The target is the F0F1 ATP synthase subunit alpha from Gammaproteobacteria.

Target sequence: MTELLKQKQYAPMSVAQQGLVLFAAERGYLEDVELAKIGSFEAALLAYVDRDHAPLMQEINQTGGYNDEIEGKLKAILDSFKATQSW

Starting antibody Fv, with each chain numbered sequentially: VH: QVQLVQSGAEVKKPGASVKVSCKASGYDVDYYFLNWMRQAPGQGLEWMGWIFFRFGAAKYADKFQGRVTFTLDTSISTAYMELSRLRSDDTAVYYCARSDYLYRTFEYWGQGTLVTVSS VL: DVVMTQSPLSLPVTLGQPASISCRSSQSVLSSNGNNYLHWYLQKPGQSPQLLIYKASNRASGVPDRFSGSGSGTDFTLKISRVEAEDVGVYYCMQSLRTPRTFGQGTKLEIK

Predicted complex (target, then binder):
Amino acid sequence: MTELLKQKQYAPMSVAQQGLVLFAAERGYLEDVELAKIGSFEAALLAYVDRDHAPLMQEINQTGGYNDEIEGKLKAILDSFKATQSW
Amino acid sequence: QVQLVQSGAEVKKPGASVKVSCKASGYDVDYYFLNWMRQAPGQGLEWMGWIFFRFGAAKYADKFQGRVTFTLDTSISTAYMELSRLRSDDTAVYYCARSDYLYRTFEYWGQGTLVTVSS
Amino acid sequence: DVVMTQSPLSLPVTLGQPASISCRSSQSVLSSNGNNYLHWYLQKPGQSPQLLIYKASNRASGVPDRFSGSGSGTDFTLKISRVEAEDVGVYYCMQSLRTPRTFGQGTKLEIK
Repeated sequence: MTELLKQKQYAPMSVAQQGLVLFAAERGYLEDVELAKIGSFEAALLAYVDRDHAPLMQEINQTGGYNDEIEGKLKAILDSFKATQSW
Repeated sequence: QVQLVQSGAEVKKPGASVKVSCKASGYDVDYYFLNWMRQAPGQGLEWMGWIFFRFGAAKYADKFQGRVTFTLDTSISTAYMELSRLRSDDTAVYYCARSDYLYRTFEYWGQGTLVTVSS
Repeated sequence: DVVMTQSPLSLPVTLGQPASISCRSSQSVLSSNGNNYLHWYLQKPGQSPQLLIYKASNRASGVPDRFSGSGSGTDFTLKISRVEAEDVGVYYCMQSLRTPRTFGQGTKLEIK
């Protein structure tokens, strides 16, 4: 039932969550993550930002914004996540 | 076993639109980008952009921004490329290709779709 | 855009002899992670392109060891140690570090 996918119901990812995942893929943060662990990496990353960076995620959701300042903050988040969390 | 199968050749008049399909199979489409390239007769390859199946998010090369749209039908694992306001210099073979999530290489390509734009 | 320039554009070769193709990028394609996002494709007559070399020097699955790639940053080389008839086609370098992804103009390898 499960390895699926999410297959079923599904809480849609927010604009900020989608953007973070695409940023991680585009900027090479997935290069050292085994394919089998991509799903758990994503889940841990999203839980981390919802716990520790909610204001930024809300800002991105409200503005839809993409600028150098936001990208710098996303980079810092991903660097900190990989340094301090497991997945 | 990864397979990308494209729709058949098309002949169009200038000013029309064309929609090329690319059906993916043999892998989990949610974790990969699908890219579109074209190759005019006797010419090299030109990247048009990508679509990410899971989110439906697309990126277009600036040259095609405003004329090309990538869409999906996720129920049949199929991507579409629509190019509008066709000109004779849009005559080309159009390819879809899956990119490697690590290095963005094009490991697997569709067979190509010839689009001919002639008055 | 990163401009990829190949040399030569036409490469007639005698069977069994070596061949060498150059690719230069207008900007470095070396990432801060130490990888060169430079790849080589072969398009045989009437076929879709096929990946030969990724990350400058790694052979794709099923590619014979007579193909090798080298280089870093802005200057890259594809070598074929002994050209065979099946190697005929157009060779493209491609960078994937920056958007848009860009290809070289192609090098047509022919048997003379």

All structures and binding outcomes here are computed predictions, not measurements.

## Variant 1: light position 37

What happens if we mutate Y to F at position 37 of the light chain?

Result: The calculation favors it, making this the best design so far. Light Y37 hydrogen-bonds to target E31, whereas phenylalanine, lacking the hydroxyl, simply rests against it. The pose also shifts and heavy Y101 meets target A25, so the benefit may come from the overall fit.

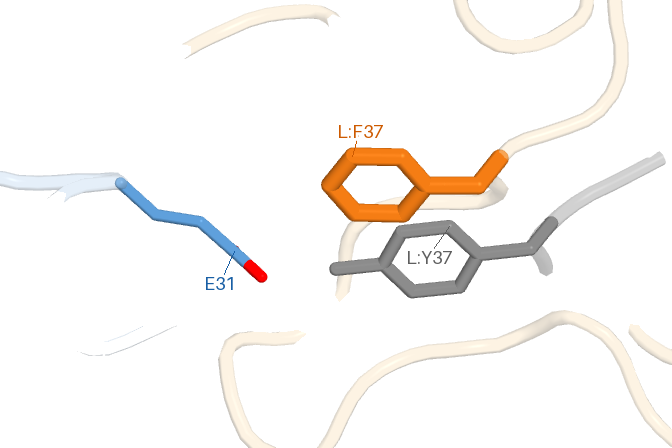
Light Y37 (old side chain, gray) to F (new, orange), with target E31 (blue). The close-ups each come from a single predicted structure, whose polar contacts are dashed; the text follows the consensus of the predictions, so the two can differ.

## Variant 2: heavy position 104

How does R to L at heavy position 104 fare?

Result: It is strongly disfavored by the calculation. Heavy R104 hydrogen-bonds to the backbone of target A25 and E26, which a leucine side chain cannot do. That loss is a plausible cause, though the mutant complex cannot be modelled reliably.

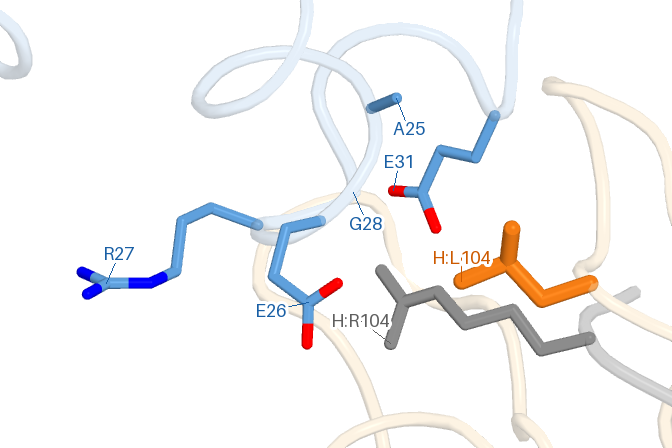
Heavy R104 to L, with target A25, E26 and E31.

## Variant 3: heavy position 55

What about F to L at heavy position 55, one hydrophobic residue for another?

Result: This is predicted to weaken binding greatly. Heavy F55 lies against target M13, Q18, V21 and L22. Leucine may cover this largely nonpolar patch less well, but its placement is too uncertain to tell.

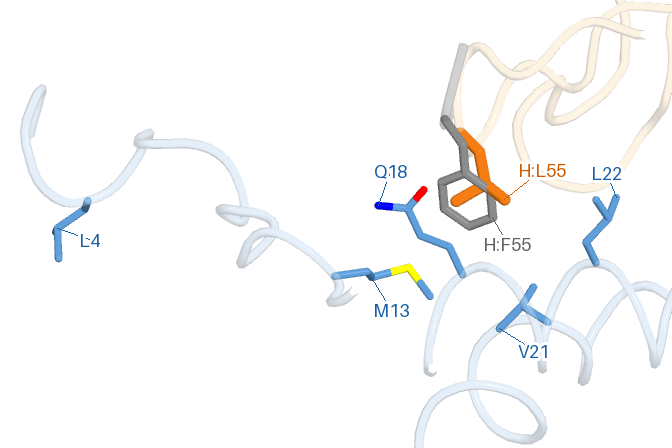
Heavy F55 to L, with target M13, Q18, V21 and L22.

## Variant 4: light position 35

What do you expect from N to K at light position 35?

Result: The predicted effect is negative. Light N35 hydrogen-bonds to target E31. Lysine touches that glutamate but forms no salt bridge, despite its opposite charge. A new contact between heavy R104 and target E26 apparently cannot offset the lost bond.

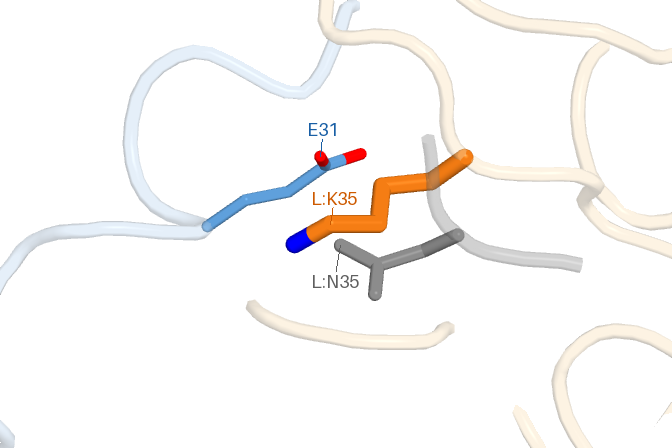
Light N35 to K, with target E31.

## Variant 5: heavy position 102

Which way does L to R at heavy position 102 go?

Result: It is computed to be favorable and joins light F37 in the best design so far. Leucine only touches target E31, while arginine also hydrogen-bonds to its backbone. That bond seems to outweigh two losses: the heavy Y101 contact with target A25, and the heavy R104 bond to the target E26 backbone.

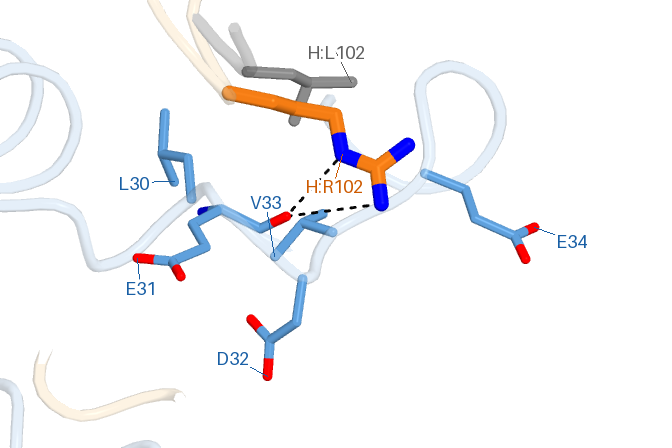
Heavy L102 to R, with target L30 through E34.

## Variant 6: light position 35

How does N to E at light position 35 compare?

Result: The calculation disfavors it. The hydrogen bond to target E31 gives way to a glancing contact, and light N33 loses its packing against the same residue. Repulsion between the two carboxylates is a likely reason.

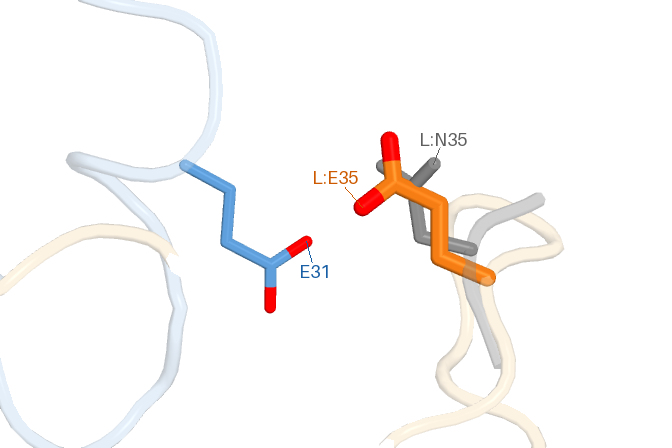
Light N35 to E, with target E31.

## Variant 7: heavy position 55

What follows from F to N at heavy position 55?

Result: The predicted effect is strongly negative. A small polar amide replaces the ring that covers target M13, Q18, V21 and L22. No dependable arrangement of the complex emerges, so lost hydrophobic packing is only an inference.

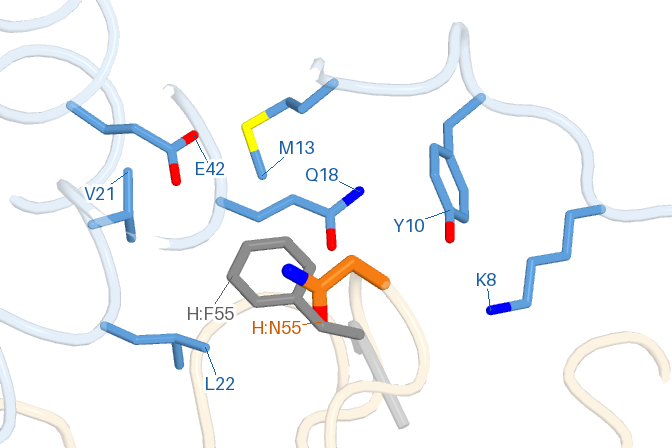
Heavy F55 to N, with target M13, Q18, V21 and L22.

## Variant 8: heavy position 104

What if we mutate R to S at heavy position 104?

Result: This is computed to be unfavorable. Arginine bonds to the target A25 backbone, while serine, probably too short, makes no lasting contact. Heavy R102 also loses its bond to the target E31 backbone, suggesting that heavy R104 helps position their shared loop.

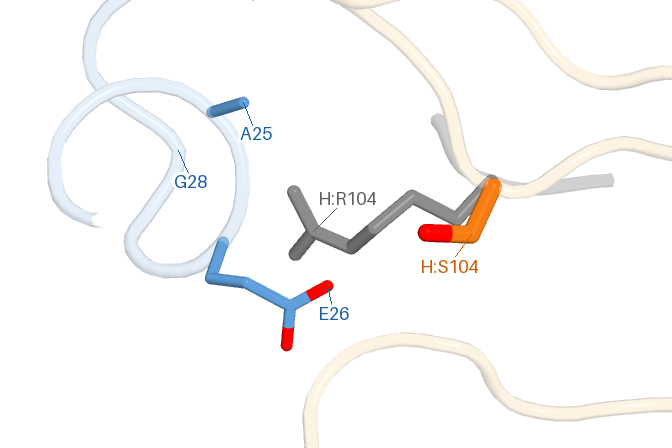
Heavy R104 to S, with target A25, E26 and G28.

## Variant 9: heavy position 54

How does the design respond to R to V at heavy position 54?

Result: Binding is predicted to weaken sharply. Heavy R54 forms a salt bridge with target E42, which uncharged valine cannot replace. The variant has no reliable docking geometry, consistent with that bridge acting as an anchor.

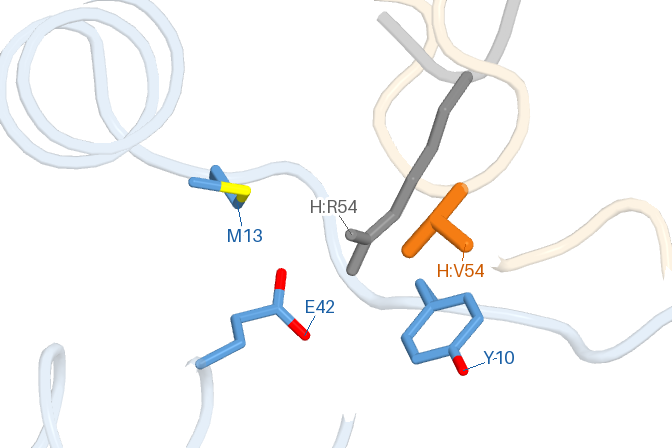
Heavy R54 to V, with target Y10, M13 and E42.

## Variant 10: light position 33

What would you guess for N to L at light position 33?

Result: It is predicted to strengthen binding and is kept in the best design so far. Asparagine touches and hydrogen-bonds to target E31; leucine gives up the bond but lies against both E31 and D32. Heavy Y101 gains a bond to the target E34 backbone, and heavy R104 regains its bond to the target E26 backbone. Broader packing may seat the whole antibody better.

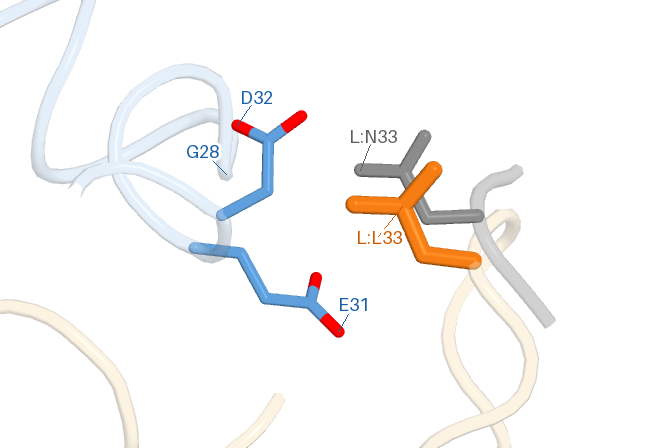
Light N33 to L, with target G28, E31 and D32.

## Variant 11: heavy position 50

What does W to R at heavy position 50 do?

Result: The mutation is disfavored by the calculation. Tryptophan rests against target E26, and arginine forms a salt bridge with it. However, both backbone bonds gained with light L33 disappear. The large ring may support a fit worth more than the added charge pair.

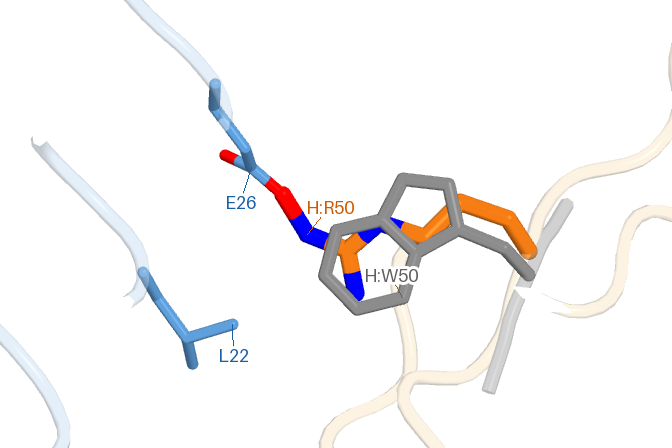
Heavy W50 to R, with target L22 and E26.

## Variant 12: heavy position 102

Where does R to V at heavy position 102 lead?

Result: It is computed to be highly unfavorable. Arginine bonds to the target E31 backbone and touches V33; valine instead touches target E31, L35 and I38. Heavy Y31 loses contact with target I38, and heavy Y101 loses its bonds to the target V33 and E34 backbone. Valine's packing appears to come at its neighbors' expense.

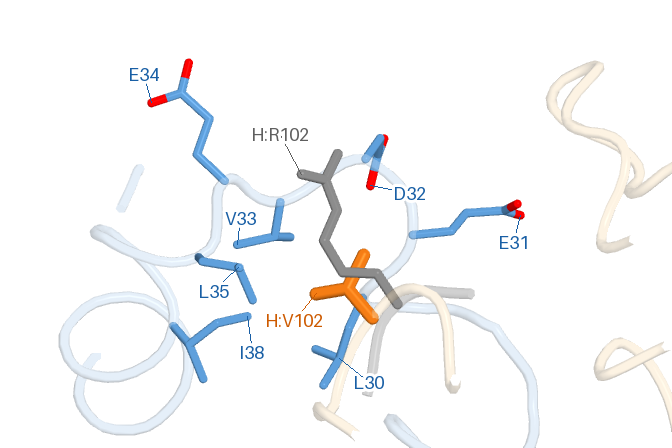
Heavy R102 to V, with target E31, V33, E34, L35 and I38.

## Variant 13: heavy position 52

How about F to I at heavy position 52?

Result: The predicted effect is negative. Both side chains contact target L22, and heavy R102 even gains a bond to the target V33 backbone. The contacts do not explain this outcome.

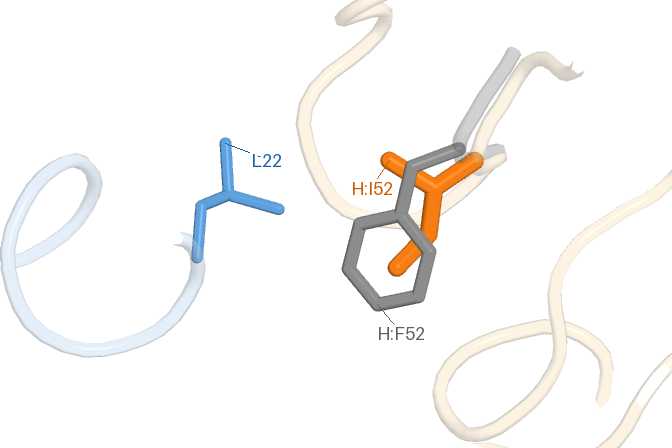
Heavy F52 to I, with target L22.

## Variant 14: heavy position 55

What comes of F to R at heavy position 55?

Result: The calculation strongly disfavors it. Arginine keeps the contacts with target M13 and Q18 and adds a salt bridge to E42, but no longer covers V21 and L22. Elsewhere, heavy W50 reaches target L22 and heavy R54 reaches target Y10, while heavy R102 leaves target V33. The gains seemingly cannot replace a ring on the nonpolar patch.

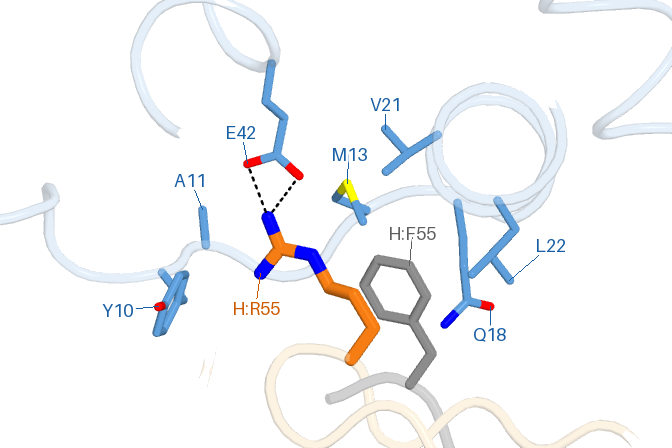
Heavy F55 to R, with target M13, Q18, V21, L22 and E42.

## Variant 15: light position 35

What is the effect of N to D at light position 35?

Result: It is predicted to weaken binding greatly. Aspartate has nearly the shape of asparagine, but puts a negative charge beside target E31 in place of a hydrogen-bond donor. Heavy Y101 loses its bonds to the target E34 and L35 backbone, and heavy R102 loses contact with target V33, suggesting that the repulsion disturbs the wider interface.

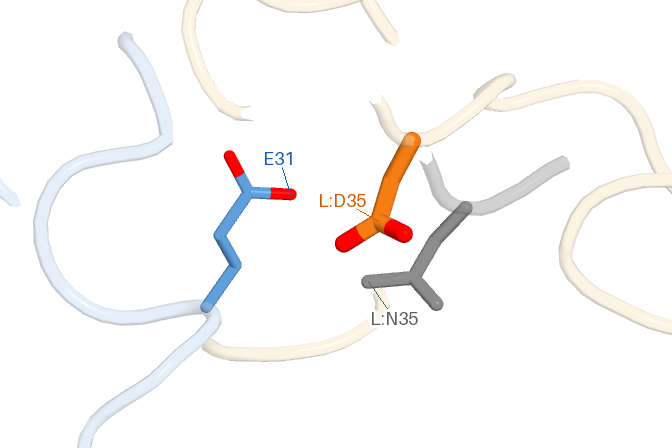
Light N35 to D, with target E31.

## The resulting design

The best design overall is variant 10, which combines Y to F at light position 37, L to R at heavy position 102 and N to L at light position 33. The calculation strongly favors it over the start, with moderate confidence in its interface.

Its sequence: VH: QVQLVQSGAEVKKPGASVKVSCKASGYDVDYYFLNWMRQAPGQGLEWMGWIFFRFGAAKYADKFQGRVTFTLDTSISTAYMELSRLRSDDTAVYYCARSDYRYRTFEYWGQGTLVTVSS VL: DVVMTQSPLSLPVTLGQPASISCRSSQSVLSSLGNNFLHWYLQKPGQSPQLLIYKASNRASGVPDRFSGSGSGTDFTLKISRVEAEDVGVYYCMQSLRTPRTFGQGTKLEIK

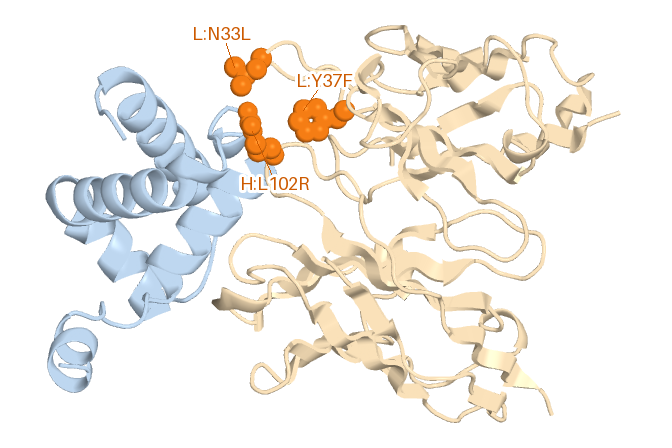
The final complex, with the target pale blue, the binder pale orange and the mutated side chains as orange spheres.

## What does this target want from a binder?

On the target's nonpolar patch, the predictions favor aromatic rings: heavy F55 over target M13, V21 and L22, and heavy F52 against L22. Near the acidic residues, they favor heavy R54 paired with target E42, and heavy W50 against target E26, which already has a salt bridge with light R101.

Along the target backbone, they favor long hydrogen-bond donors, with heavy R102 reaching target E31 and heavy R104 reaching target A25 and E26. Heavy Y101 bonds to the target backbone from V33 to L35 and looks central, though no variant tests it. Around target E31, the preferred combination is a neutral amide at light position 35, flanked by hydrophobic light L33 and F37.

The predictions argue against either charge at light position 35, especially aspartate, against shortening the heavy-chain interface arginines, and against trading aromatic packing for an extra salt bridge.